# Reshaping a nanobody against an actinomycete plasmid activator

The surface this nanobody covers is a patch of strands bordered by loops and a short helix, with both hydrophobic and charged side chains. It belongs to the plasmid replication, integration and excision activator from Actinomycetes, and the sequence may represent one domain.

Target: MAIQGPIPVTYTMVFPHGCYIVGEVEPVKDFDASSNGRFVQSRDKQTAELVWQVAVMDGDPTLKPAQKTVAVKILAPVQPVPPQPMPGLPFTPVEFDGITVTPYVNAAGRLAYSIKVREMHAPRQTTQPAQSKASAGKDAAR

Starting nanobody: EVQLVESGGGLVQAGGSLRLSCVASGIAVSKSVMAWYRQPPGNERDWVATIVKTLTFYADSVKGRFTVSRDNAKNTLYLQMNSLEPEDTATYYCWDLFDDIWGQGTLVTVSS

Numbering is sequential along each chain and follows no antibody scheme. All structures and binding changes here are computed, and none has been checked by measurement.

Initially, CDR1 touches target E26, CDR2 meets V22, G23, M57 and F91, and CDR3 lies across the strands. The framework covers target P65 and A66 and forms a salt bridge with R110. Each design is built from and compared with the best so far, the incumbent. Changes always refer to the binder.

## CDR2 and the neighboring loops

The first change is V52→S, at a CDR2 valine that rests against target V22. Predicted binding is about the same, so the starting design remains the incumbent. Serine hydrogen-bonds to the V22 backbone, which may compensate for the lost hydrophobic contact.

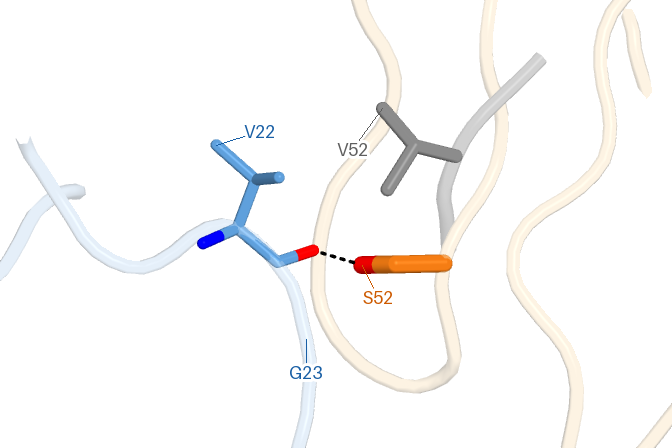
V52→S beside target V22 and G23, with the old side chain gray, the new one orange and target residues blue. Throughout, dashed lines are the polar contacts of just the one model drawn; the text follows the consensus of the predictions, so the two can differ.

The next design combines T50→G and K53→R in CDR2 with F98→L in CDR3. T50 has no steady contact, K53 touches target G23, and F98 covers target Q53, V54, A55 and A71. It comes out ahead in the prediction and becomes the incumbent. The pose shifts: G50 remains out of contact, R53 lies against target F91, and L98 keeps the phenylalanine's partners. Binder K31 gains a salt bridge to target E24, while binder D100 loses its hydrogen bond to target Y104. The overall fit may be better, but this comparison cannot credit any one change.

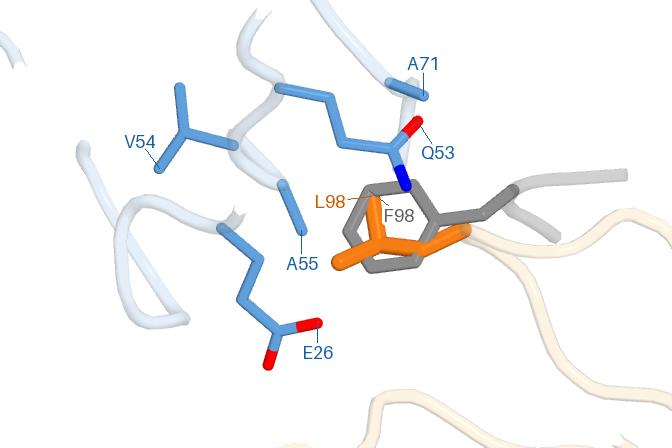
F98→L with target E26, Q53, V54, A55 and A71.

V33→Y enlarges a CDR1 residue that sits against target T69. This is predicted to weaken binding greatly, and the valine stays. No reliable pose emerges, so the cause is uncertain, though the ring may need more room than the site offers.

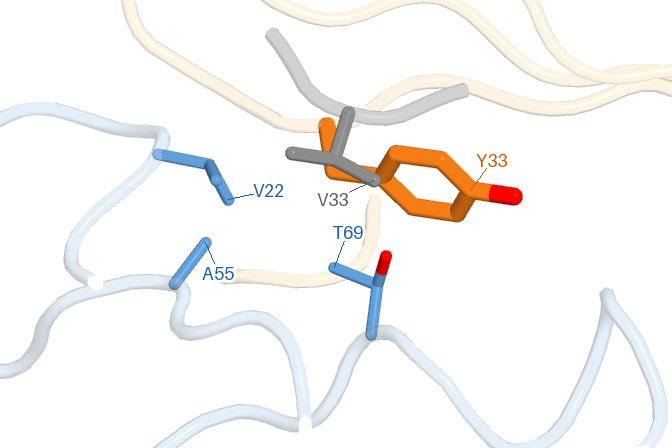
V33→Y near target V22, A55 and T69.

R53→Q, L55→Y and L98→Y arrive together, replacing the CDR2 residues on target F91 and the CDR3 leucine on the strands. The design falls far behind in the prediction and is dropped. Its placement is too uncertain to read contacts from, and the blame cannot be divided.

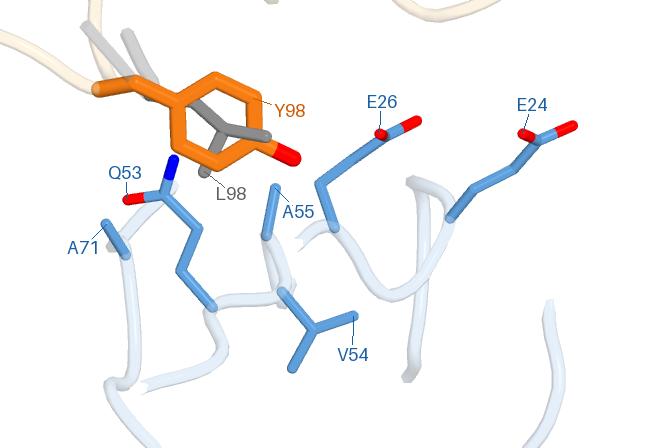
L98→Y with target E24, E26, Q53, V54, A55 and A71.

T54→R puts a long, positive side chain at a CDR2 position with no steady target contact. The change is computed to be unfavorable and is not kept. The model gives no dependable pose, leaving the loss unexplained.

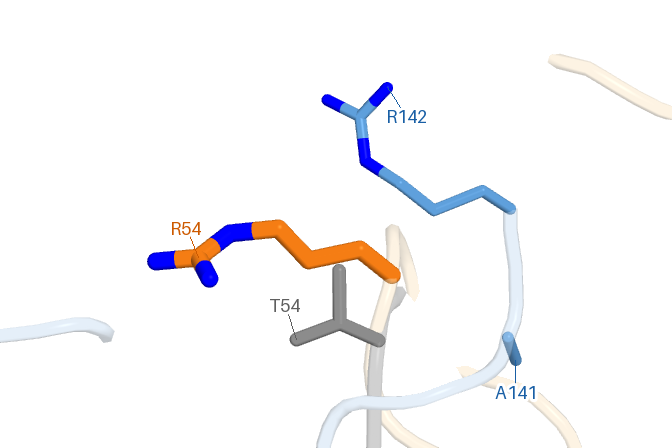
T54→R with target A141 and R142.

R53→K restores the original lysine where arginine now lies against target F91. A much weaker binder is expected, so arginine stays. The complex is no longer modelled with confidence. Since both residues are positive, charge alone seems insufficient here, and arginine's flat guanidinium group may suit the aromatic neighbor better.

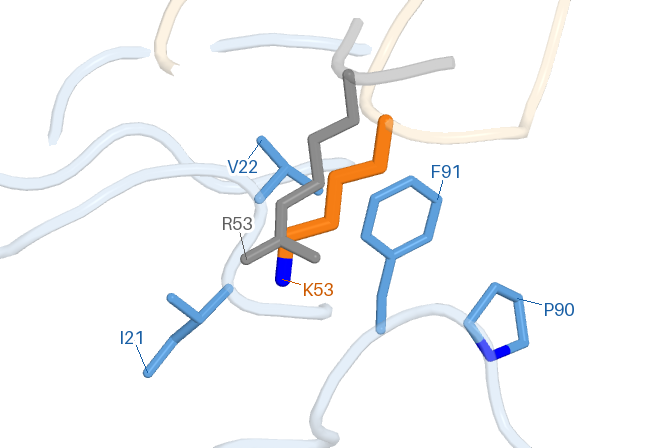
R53→K among target I21, V22, P90 and F91.

## Around the helix and the acidic loop

Y58→E replaces a CDR2 tyrosine that makes no lasting contact with the target. It is predicted to stabilize the complex, and this design becomes the incumbent. The glutamate only grazes P65 in the target's helix, while binder V52 and F57 lose contact with target M57. These contacts do not explain the gain.

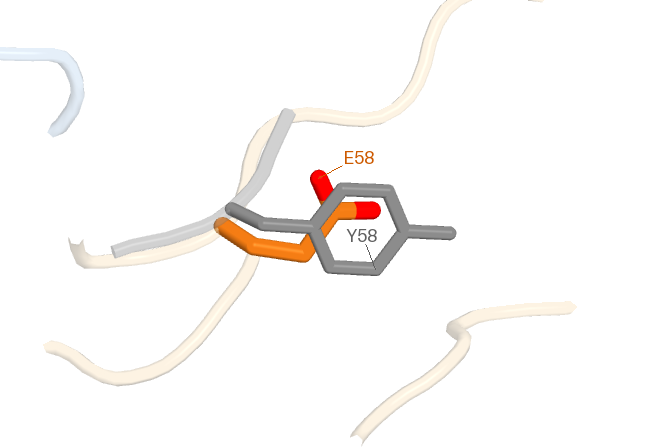
Y58→E, with no target residue close enough to be drawn.

In CDR1, S32→R lengthens another residue that lacks a steady partner. The design comes out far ahead in the prediction and takes over as the incumbent. R32 forms a salt bridge with target E26, probably because it has the reach and positive charge that serine lacks. That appears to outweigh losing the contact between binder V52 and target F91 and the hydrogen bond from binder R53 to the target's P90 backbone.

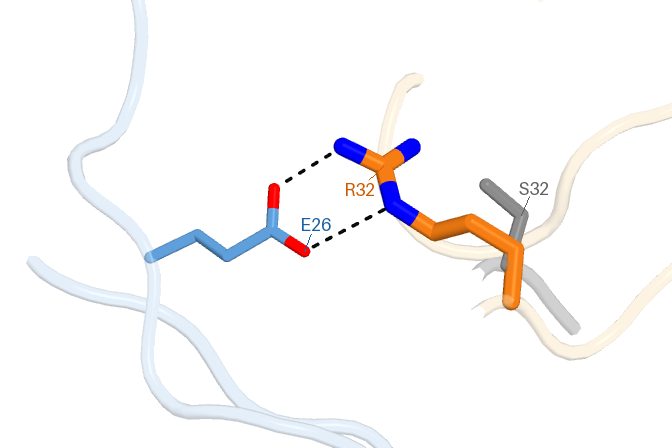
S32→R beside target E26.

## The strands and their bordering loops

L98→F returns the original ring to CDR3, where leucine now touches target E26, Q53, V54, A55 and A71. This is predicted to destabilize the complex severely, and leucine is retained. Phenylalanine touches the same residues, but binder R45 and D46 lose their bonds to target R110, and binder R53 loses its hydrogen bond to the target's I21 backbone. The larger side chain may alter how the whole nanobody sits, so a change can keep its local contacts and still cost distant ones.

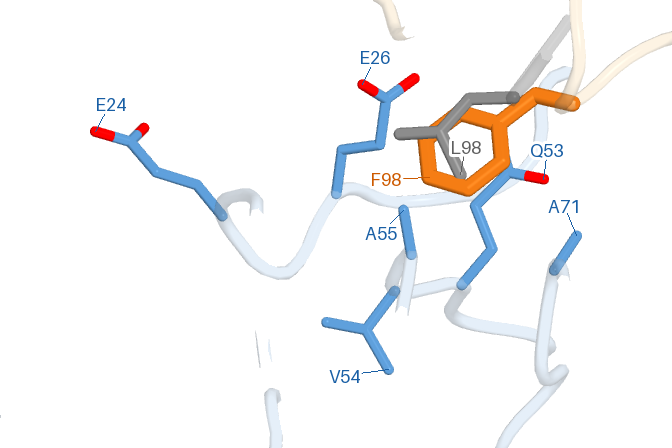
L98→F with target E24, E26, Q53, V54, A55 and A71.

R53→Y replaces the arginine that contacts target V22 and F91 and hydrogen-bonds to the I21 backbone. Predicted binding weakens, and the incumbent stands. Tyrosine keeps the packing but bonds to the target's G23 backbone instead. The loss is smaller than with lysine earlier, suggesting that a flat, hydrogen-bonding group supplies part of what arginine offers.

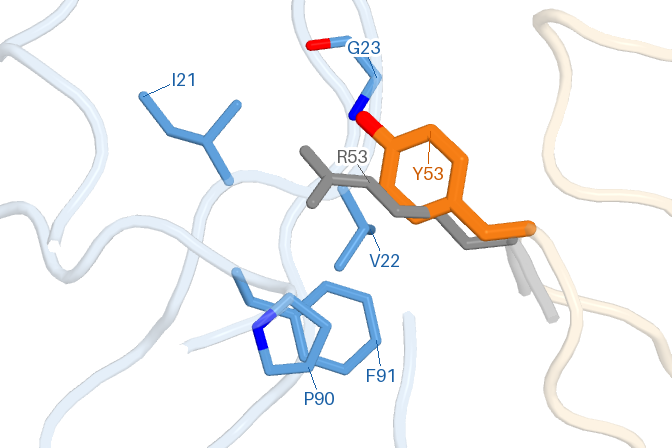
R53→Y among target I21, V22, G23, P90 and F91.

R32→K, F57→W and D99→Y change all the CDRs at once. R32 pairs with target E26, F57 rests on target P65 and K68, and D99 just brushes target Q53. The combination is computed to be highly unfavorable and is discarded. K32 keeps the salt bridge, W57 trades P65 for target M57, and Y99 reaches target F31. Meanwhile, binder R53 loses target I21 and V22. That disturbance may matter, but it cannot be traced to one change.

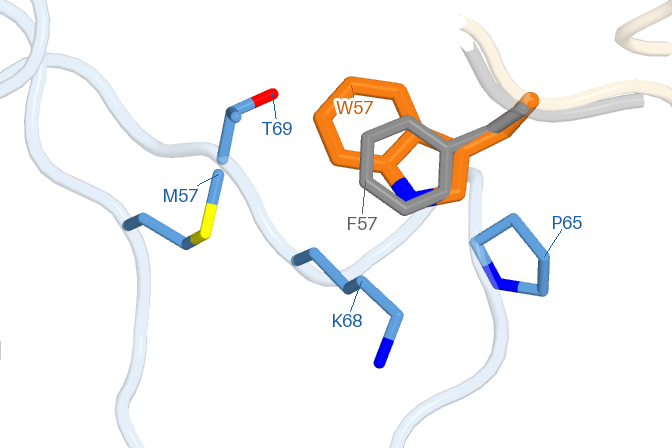
F57→W with target M57, P65, K68 and T69.

V33→T swaps a methyl group for a hydroxyl at the valine touching target T69. The design lands far behind in the prediction, so V33 remains. There is no trustworthy pose to inspect. Threonine nearly matches valine in shape, so together with the tyrosine result this suggests a need for a side chain both compact and nonpolar.

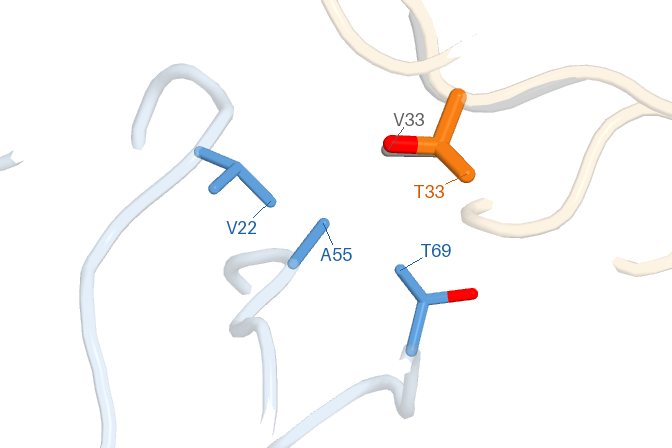
V33→T laid onto the earlier design's pose, near target V22, A55 and T69.

R32→H shortens the side chain that forms the salt bridge with target E26. This design is expected to be a weaker binder and is set aside. Histidine touches and hydrogen-bonds to E26, while binder L98 loses contact with it. A mostly neutral ring is probably a poorer partner for the carboxylate than a charged arginine.

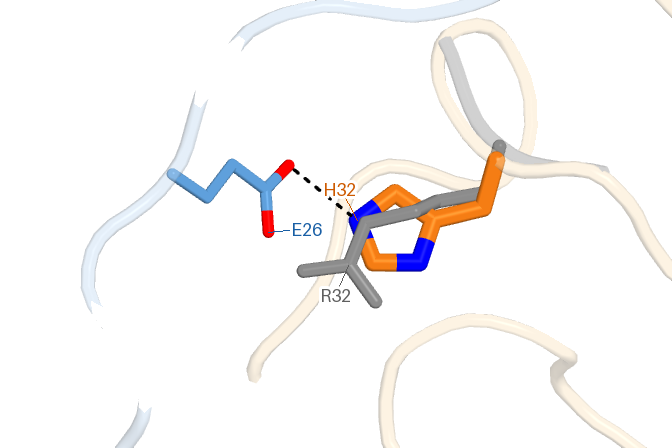
R32→H beside target E26.

Another design joins K31→N, V52→Y and L98→E. K31 forms a salt bridge with target E24, V52 contacts target V22 and M57, and L98 covers the strands beside target E26. Together they are predicted to weaken binding sharply, and none is kept. No convincing pose is found. Lost charge pairing, crowding and an acid on a largely hydrophobic patch are all plausible causes, but cannot be separated.

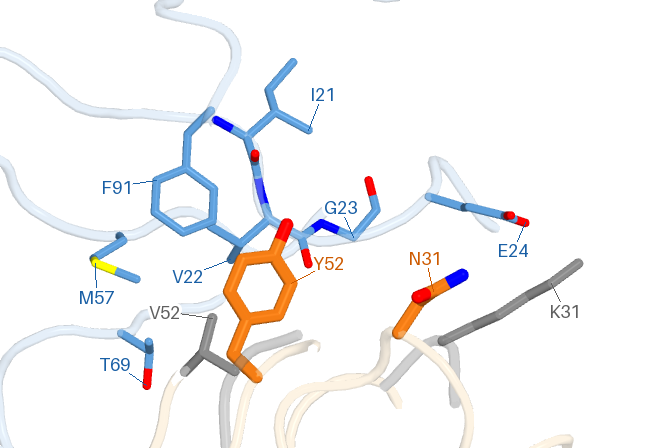
V52→Y and K31→N laid onto the earlier design's pose, with target I21, V22, G23, E24, M57, T69 and F91.

V52→G removes the side chain that meets target V22 and M57. The change is computed to be very unfavorable, leaving the incumbent in place. The pose becomes uncertain. Serine was tolerated in the starting design, so the difficulty may be that glycine offers neither packing nor a side-chain hydrogen bond, and also loosens the loop.

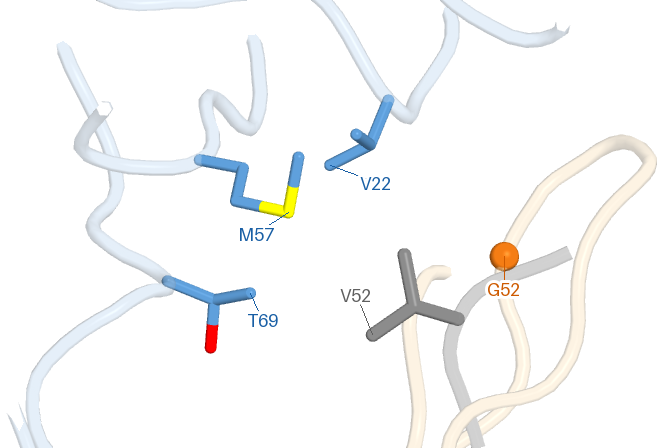
V52→G near target V22, M57 and T69.

L98→G strips away the leucine lying across target E26, Q53, V54, A55 and A71. The modelled complex is strongly destabilized, and the change is rejected. With no reliable pose, one can only infer that the strand surface is left uncovered.

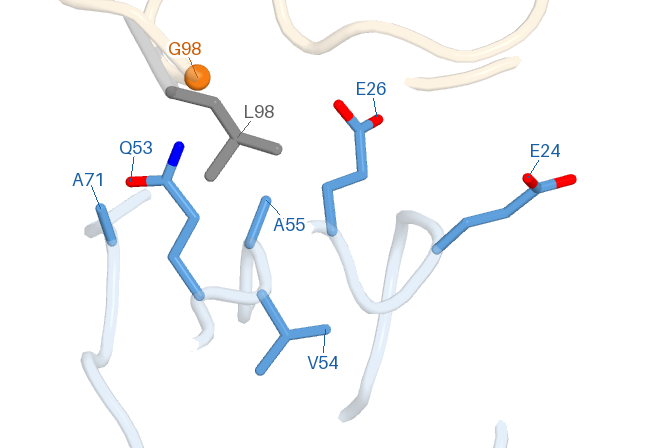
L98→G laid onto the earlier design's pose, with target E24, E26, Q53, V54, A55 and A71.

L98→S puts a small polar residue in place of that same leucine on the strands. It comes out far behind in the prediction, and the incumbent holds. Its pose is also unresolved. Taken with glycine and phenylalanine, serine suggests that this site needs hydrophobic bulk of about leucine's size and shape.

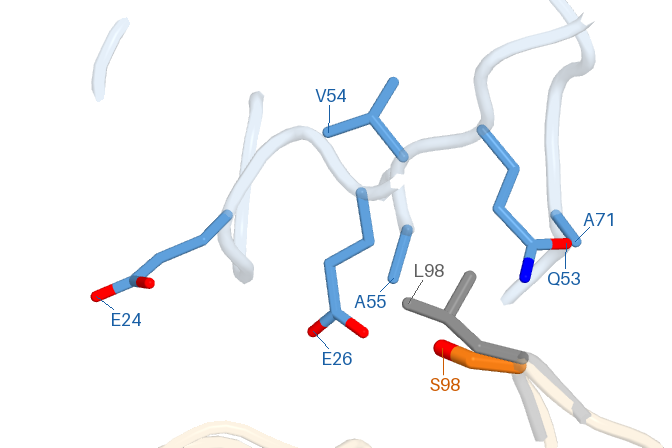
L98→S laid onto the earlier design's pose, with target E24, E26, Q53, V54, A55 and A71.

## The whole interface

The best design overall carries S32→R, T50→G, K53→R, Y58→E and F98→L. It is expected to be a much stronger binder than the start, and its interface is modelled with confidence.

Final nanobody: EVQLVESGGGLVQAGGSLRLSCVASGIAVSKRVMAWYRQPPGNERDWVAGIVRTLTFEADSVKGRFTVSRDNAKNTLYLQMNSLEPEDTATYYCWDLLDDIWGQGTLVTVSS

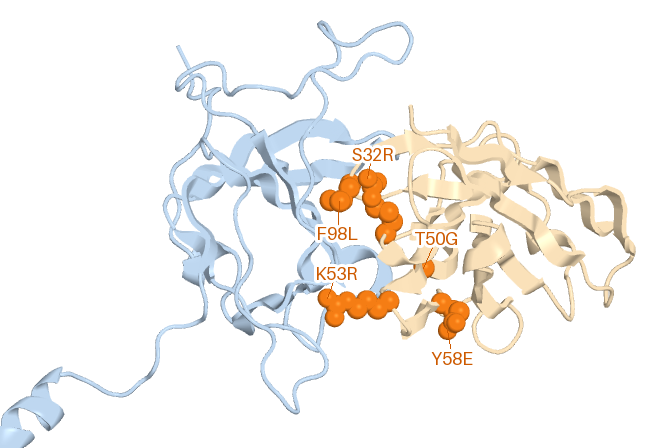
The final complex, with the target pale blue, the binder pale orange and side chains that differ from the start as orange spheres.

The predictions favor positive side chains facing the target's acidic loop, above all binder R32 at E26, with K31 at E24 alongside. On the strands they favor moderate, nonpolar side chains: leucine at binder position 98 over target Q53, V54, A55 and A71, and valine at 33 against T69. In CDR2 they favor arginine at 53, which combines packing on target V22 and F91 with a bond to the I21 backbone, and a small side chain such as valine at 52. Glutamate at 58 is preferred to tyrosine for reasons that remain unclear.

Other modelled contacts were never tested individually. Binder L55 meets target F91, L97 covers T69 and V70, W47 and F57 lie on the helix, W102 touches A107, and E44, R45 and D46 hold R110.

The predictions argue against glycine at binder position 52 or 98, serine at 98, arginine at 54, and the aromatic replacements tried singly at 32, 33, 53 and 98. They also warn against assuming that similar residues are interchangeable, since lysine at 53 and threonine at 33 both carry large predicted losses.